Antibody substitutions against Gar1

The target is H/ACA RNA-protein complex protein Gar1 from a Thermoproteota archaeon.

Target sequence: MRRFGRIVKVTRSRNFLIKLYTKIEKDPKDLKVVTRKMEIIGVVRDVIGRVEKPYALVKVLVPLHLAEDYIGADTYLLSKEEEKKLLRRSSNV

Starting antibody Fv, numbered sequentially along each chain: VH: QVQLVESGGGLIQPGGSLRLSCAVSGFTVSKRDMTWVRQAPGKGLEWVSVIITVGSTFYADSVVGRFTISRDNSKNTLYLQMNSLRAEDTAVYYCASPEGYEPPNDSLAYWGQGTLVTVSS VL: DIQMTQSPSTLSASVGDRVTITCRASQSVGKFLAWYQQKPGKAPKLLIYDATSLQSGVPSRFSGSGSGTEFTLTISSLQPDDFATYYCQQLQYFPSHTFGQGTKVDIK

Predicted starting complex, target first:
Amino acid sequence: MRRFGRIVKVTRSRNFLIKLYTKIEKDPKDLKVVTRKMEIIGVVRDVIGRVEKPYALVKVLVPLHLAEDYIGADTYLLSKEEEKKLLRRSSNV
Amino acid sequence: QVQLVESGGGLIQPGGSLRLSCAVSGFTVSKRDMTWVRQAPGKGLEWVSVIITVGSTFYADSVVGRFTISRDNSKNTLYLQMNSLRAEDTAVYYCASPEGYEPPNDSLAYWGQGTLVTVSS
Amino acid sequence: DIQMTQSPSTLSASVGDRVTITCRASQSVGKFLAWYQQKPGKAPKLLIYDATSLQSGVPSRFSGSGSGTEFTLTISSLQPDDFATYYCQQLQYFPSHTFGQGTKVDIK
């Protein structure tokens, strides 16, 4: 899974605004976003900003009263295959 | 003082099994991502496996299905179970860990001395 | 997976020389690149993290530069203790944090 960016704020529309670390080569729309604890926290809705200073809008999937606790966190982008692996491990509890 | 000490290397025939240990002191083994890196004689460094703080495990394609990384918090020890060993698994095996989390840094600040695994027919 | 290619594979240098080693990534790794030094029979030692940040206890003659796909390790004035093999490592793509093939710095 790819290092994605750092959460800089929670928007009024219930999105994480994530400052991306690097240019995104493939459209990340609908991919899941996780923390280093492998917790799914959001899903990519859009990539915005200038090419040299890109941001992602990521729909918040954690309880909203906890969302601001994630500001400053490093995030990773899951492929569809990686998401399937992660969810399969969770269902084997 | 952080210290990582590998053991369990040796000579084994192809198809055999070994378990490597990495004794950890200076931090709790479950509080940092723990990595195995190997180096074949005269060759470069190769990432092998990592176990992250929440217990998820990941493997290089060259070892997936044959190697298992694990840890034992009560012994503060990292393990690498190596099954179905091949000649190309011959290497010095290092355990390594990053510095602490402030700020997050995945670079491998601490290394053990290594343990030699020789797979020879 | 990302390929990390170092150049040169080997170089010869004298004490006092300025030494430059390059590392190229097959895809952008942003700033997430580390440099390691390894002497024969020893474990690698972390020199540089996040492309440019000097690890604690590393002499200031070591410096890192670059971002994206091209990175440089520089030794401003080579010392006898610096004859070693140097490796870069990408840390952008988890979990396979790929190493370069190494650059050996030999005495001239």

All structures and outcomes here are computed, and none has been tested by experiment.

1. Problem: Light-chain F32, in CDR-L1, packs against target R3 and Y21. What does F32Q do? Solution: It is predicted to be very harmful, and the starting design remains the incumbent. No reliable pose emerges, probably because a flexible amide cannot replace a flat ring against arginine and tyrosine.

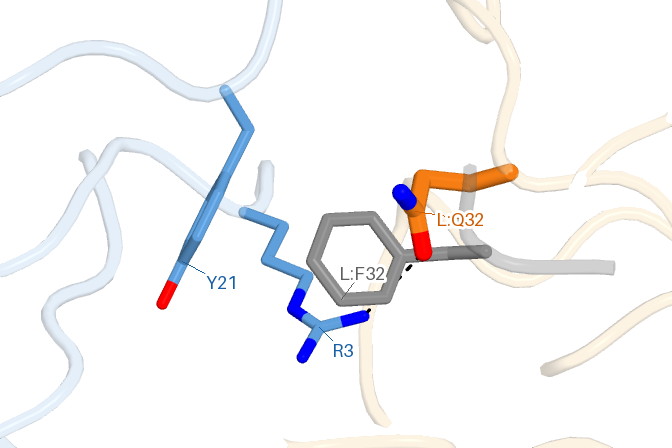
Light-chain F32Q beside target R3 and Y21, with the old side chain gray, the new one orange and target residues blue. The close-ups each come from a single predicted structure, whose polar contacts are dashed; some don't hold up in repeat predictions, and the text doesn't count them.

2. Problem: Light-chain F94, in CDR-L3, shares a backbone hydrogen bond with target M1 and rests against M1 and Y76. How does F94L fare? Solution: It underperforms badly in silico and is discarded. The model cannot place the antibody with confidence, suggesting that this site needs the broad aromatic ring as well as hydrophobicity.

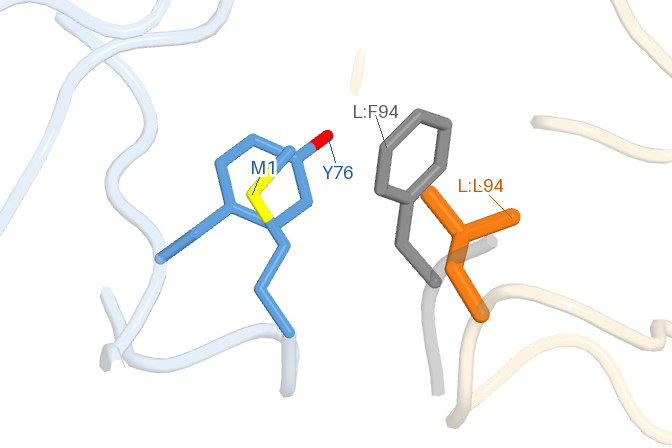
Light-chain F94L with target M1 and Y76.

3. Problem: In CDR-H3, heavy-chain P104 lies against target R36 and D74, while heavy-chain D106 forms a salt bridge with target R3. What follows from P104R with D106S? Solution: The pair is predicted to be harmless but no improvement, so the incumbent stays. R104 finds no stable partner and S106 only grazes R3, so the original contacts appear dispensable in this combination.

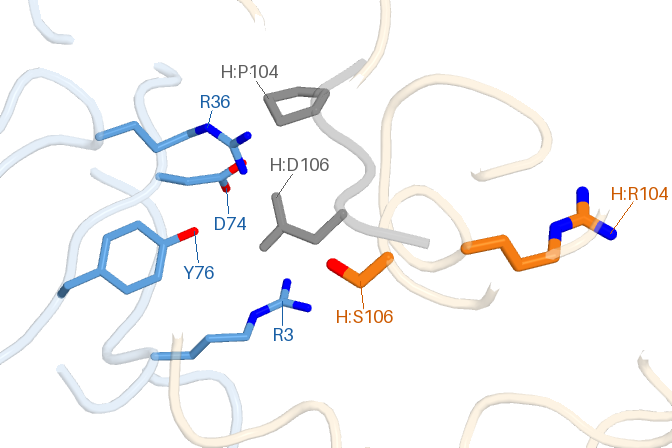
Heavy-chain P104R and D106S with target R3, R36, D74 and Y76.

4. Problem: Heavy-chain S56, in CDR-H2, hydrogen-bonds to target R89. What if S56G joins heavy-chain P104L and light-chain F32G, whose original residues meet target R36/D74 and R3/Y21, respectively? Solution: The set is computed to be unfavorable and is dropped. Its pose is uncertain. Losing the F32 ring is a plausible cause, given design 1, but the three effects cannot be separated.

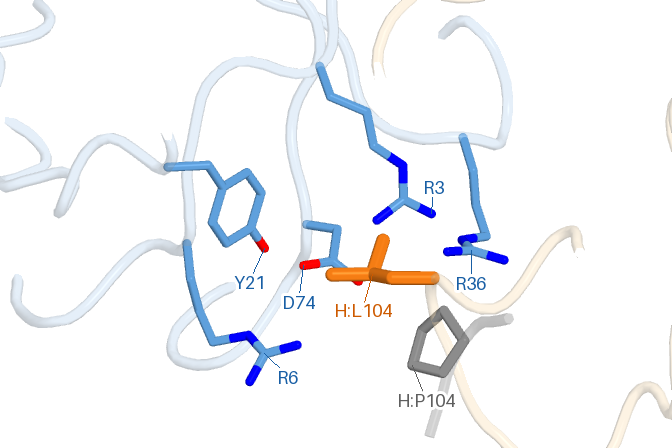
Heavy-chain P104L overlaid on the earlier design's pose, with target R3, R6, Y21, R36 and D74.

5. Problem: Light-chain Y93, in CDR-L3, packs against and hydrogen-bonds to target R2. How does Y93S fare alongside heavy-chain S56I and light-chain F32N, at positions touching target R89 and R3/Y21? Solution: Together they are expected to reduce affinity sharply, and none is kept. No dependable pose forms. F32 is again missing, so this says little about the other two positions.

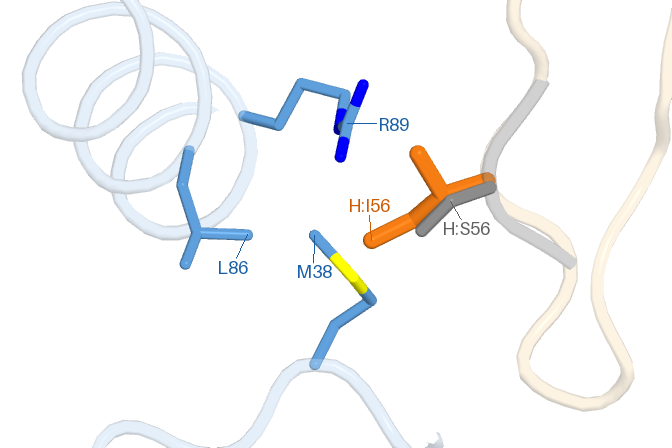
Heavy-chain S56I overlaid on the earlier design's pose, with target M38, L86 and R89.

6. Problem: What does light-chain Y93D alone do, replacing the tyrosine that contacts target R2? Solution: It is predicted to be helpful and becomes the incumbent. D93 hydrogen-bonds to the backbone of target M1, while light-chain Q27 and the backbone of light-chain S28 gain hydrogen bonds to R2. Removing the ring may let R2 reach CDR-L1, and an acid suits this arginine-rich stretch.

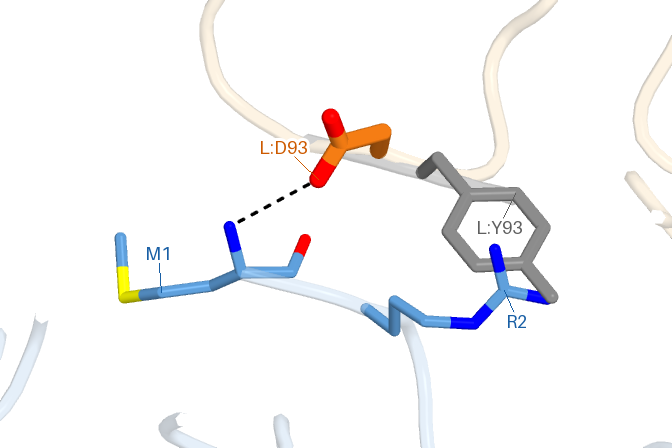
Light-chain Y93D with target M1 and R2.

7. Problem: Heavy-chain P104 now hydrogen-bonds through its backbone to target R3, which light-chain L91 in CDR-L3 only brushes. What comes of P104H with L91I? Solution: The pair underperforms in silico and is set aside. H104 keeps the backbone bond and adds a hydrogen bond to target R6, while the I91 backbone bonds to R3. These contacts do not explain the decline.

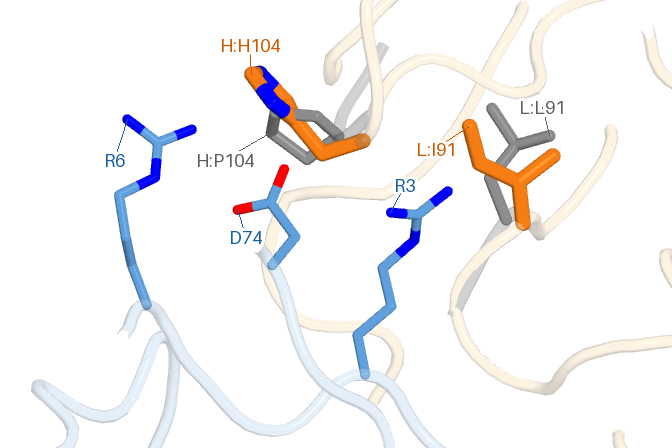
Heavy-chain P104H and light-chain L91I with target R3, R6 and D74.

8. Problem: Light-chain D93 hydrogen-bonds to the backbone of target M1. Does the longer acid of D93E change anything? Solution: The substitution is computed to be neutral, and D93 stays. E93 scarcely meets target M1 and R2, while heavy-chain I52 gains packing on target M38. The retained charge may matter more than that particular hydrogen bond.

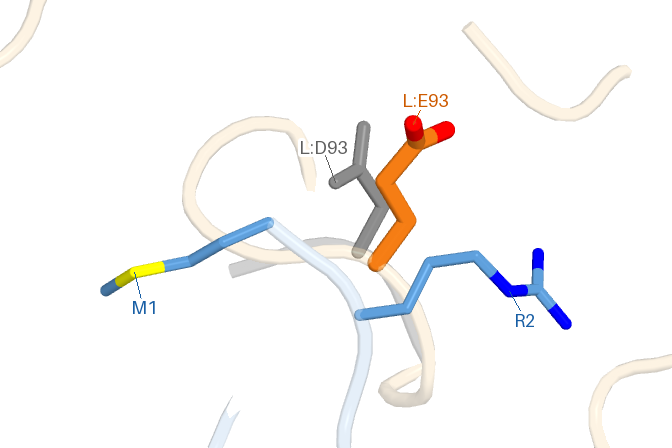
Light-chain D93E with target M1 and R2.

9. Problem: Light-chain Q92, in CDR-L3, packs against target R2 and hydrogen-bonds to the backbone of target R3, partly through its own backbone. What is the effect of Q92K? Solution: A large loss of affinity is expected, so Q92 remains. The model finds no convincing pose, plausibly because lysine brings positive charge between two arginines.

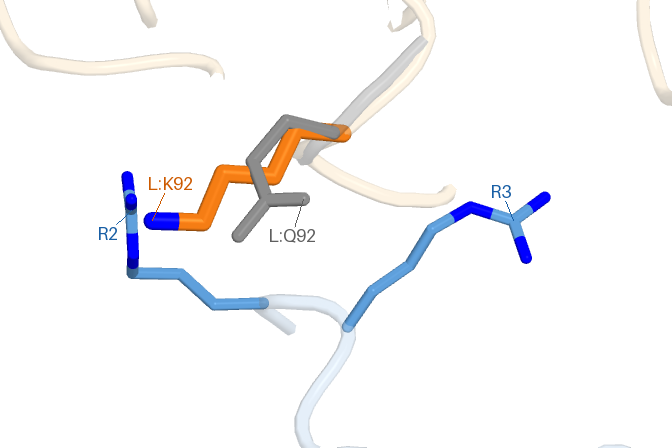
Light-chain Q92K overlaid on the earlier design's pose, with target R2 and R3.

10. Problem: Heavy-chain P103, in CDR-H3, grazes target R6, light-chain L91 grazes target R3, and light-chain D93 bonds to target M1. How do P103E, L91E and D93M fare together? Solution: They are computed to be unfavorable and are not adopted. E103 has no lasting contact, the E91 backbone bonds to R3, M93 packs on target M1 and R2, and heavy-chain I52 meets target M38. Neither new acid forms a salt bridge. Losing the charge at 93 may contribute, though its effect is not isolated.

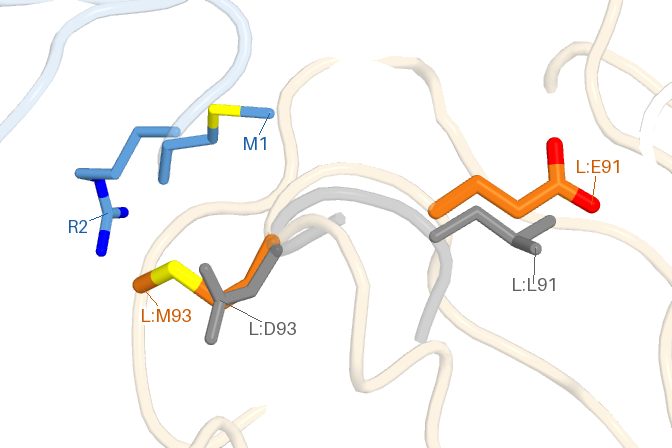
Light-chain D93M and L91E with target M1 and R2.

11. Problem: Heavy-chain D33, in CDR-H1, forms a salt bridge with target R36. What happens when D33E accompanies heavy-chain P103M and light-chain L91P, at positions lightly touching target R6 and R3? Solution: The combination is predicted to be severely harmful, and the incumbent stands. No trustworthy pose results. The longer acid could misalign the salt bridge, or proline could distort CDR-L3.

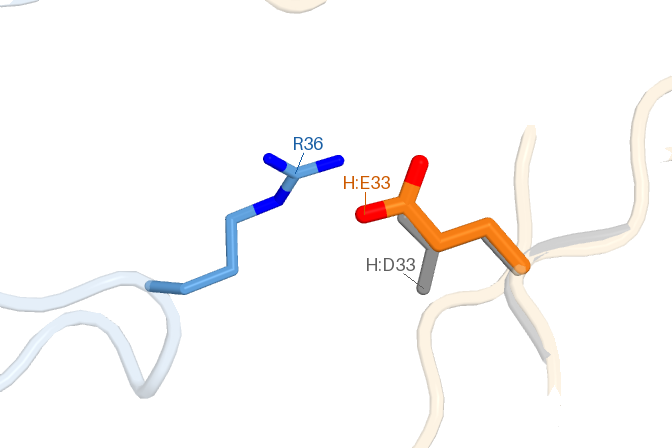
Heavy-chain D33E overlaid on the earlier design's pose, with target R36.

12. Problem: In the incumbent, heavy-chain S56 makes only slight contact with target M38. What does S56L do? Solution: It is expected to enhance affinity and is carried forward. L56 packs on M38, a hydrophobic pairing that likely explains the gain. Heavy-chain F58 shifts from M38 to target R89, which also gains a hydrogen bond from the heavy-chain T57 backbone.

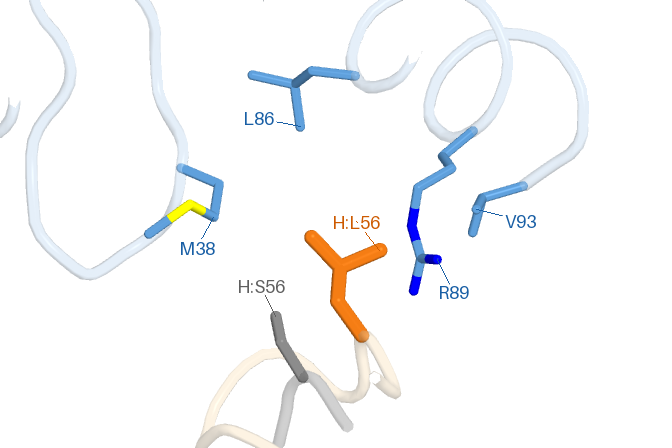
Heavy-chain S56L with target M38, L86, R89 and V93.

13. Problem: Heavy-chain F58, in CDR-H2, rests on target R89, while light-chain Q92 packs on target R2 and R3 and bonds to the R3 backbone. How do F58W and Q92M fare? Solution: This design outperforms the incumbent in silico and replaces it. The larger W58 spans target M1, M38 and R89. M92 loses the side-chain hydrogen bond but keeps the packing and backbone pairing. The light-chain L91 backbone bonds to R3, and light-chain D93 no longer sits near the like-charged target E82. Broader packing may help, but neither substitution can be credited alone.

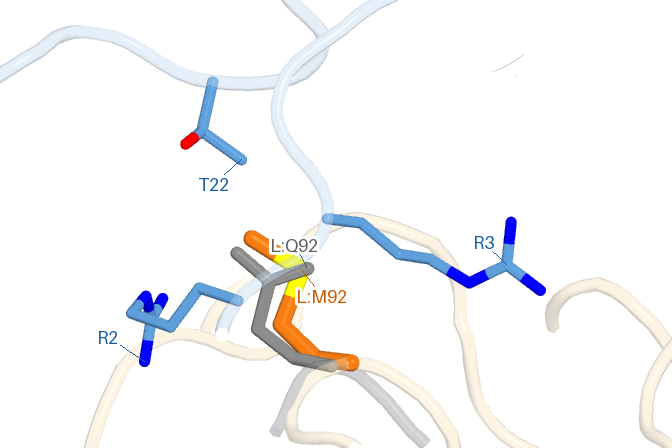
Light-chain Q92M with target R2, R3 and T22.

14. Problem: Heavy-chain K31 in CDR-H1 and light-chain G30 in CDR-L1 have no steady target contacts, and heavy-chain P103 skims target R6. What follows from K31R, G30A and P103E? Solution: The trio is computed to be favorable and becomes the incumbent. A30 packs on target Y21, and light-chain D93 gains a salt bridge with target R2, while R31 and E103 hold no stable contact. The added methyl may fill a small gap, though the individual contributions are unknown.

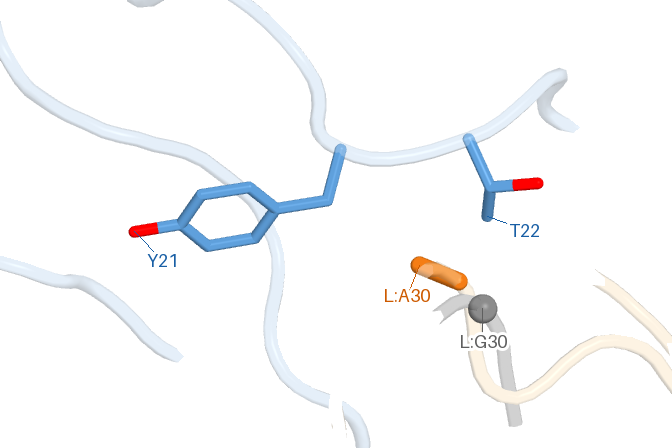
Light-chain G30A with target Y21 and T22.

15. Problem: Light-chain F94 now packs against target M1, R36, M38 and Y76 and keeps its backbone bond to M1. What does F94H do? Solution: It is predicted to be strongly harmful, so F94 stays. H94 retains only the M1 contacts. Light-chain S28 loses its bond to target R2 and packs on target T22, while heavy-chain I52 meets M38. As with leucine, a smaller side chain seems unable to fill this site, and histidine is also more polar.

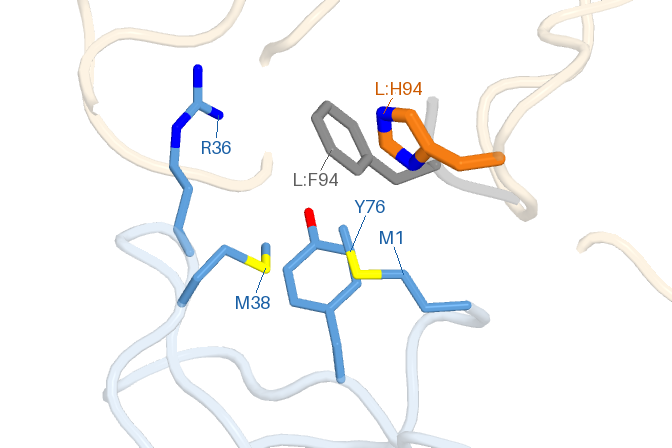
Light-chain F94H with target M1, R36, M38 and Y76.

Design 14 is the overall best, far outperforming the start in silico with a confidently modelled interface. It carries heavy-chain K31R, S56L, F58W and P103E, and light-chain G30A, Q92M and Y93D.

Final sequence: VH: QVQLVESGGGLIQPGGSLRLSCAVSGFTVSRRDMTWVRQAPGKGLEWVSVIITVGLTWYADSVVGRFTISRDNSKNTLYLQMNSLRAEDTAVYYCASPEGYEEPNDSLAYWGQGTLVTVSS VL: DIQMTQSPSTLSASVGDRVTITCRASQSVAKFLAWYQQKPGKAPKLLIYDATSLQSGVPSRFSGSGSGTEFTLTISSLQPDDFATYYCQQLMDFPSHTFGQGTKVDIK

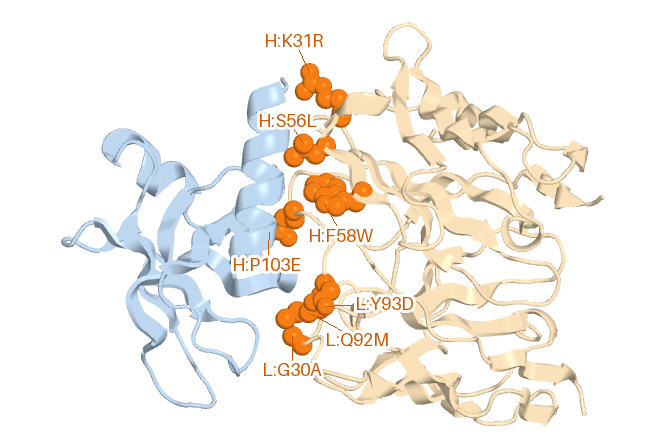
The whole final complex, with the target pale blue, the binder pale orange and side chains differing from the start as orange spheres.

The predictions favor a binder whose CDR-L3 backbone, at light-chain 92 and 94, pairs with target R3 and M1. Two light-chain phenylalanines appear central: F32 against target R3 and Y21, and F94 among target M1, R36, M38 and Y76. Beside target R2, the predictions prefer an acid at light-chain 93 and an uncharged residue at 92.

On the heavy chain, they favor leucine at 56 against target M38. The best design also uses tryptophan at heavy-chain 58 and alanine at light-chain 30 for packing, each tested only in combination. Heavy-chain D33 and D106 pair with target arginines, although D106 can be replaced alongside P104R with little predicted change. The predictions argue against smaller or polar replacements for either light-chain phenylalanine, lysine at light-chain 92, and assuming that extra hydrogen bonds alone improve a design.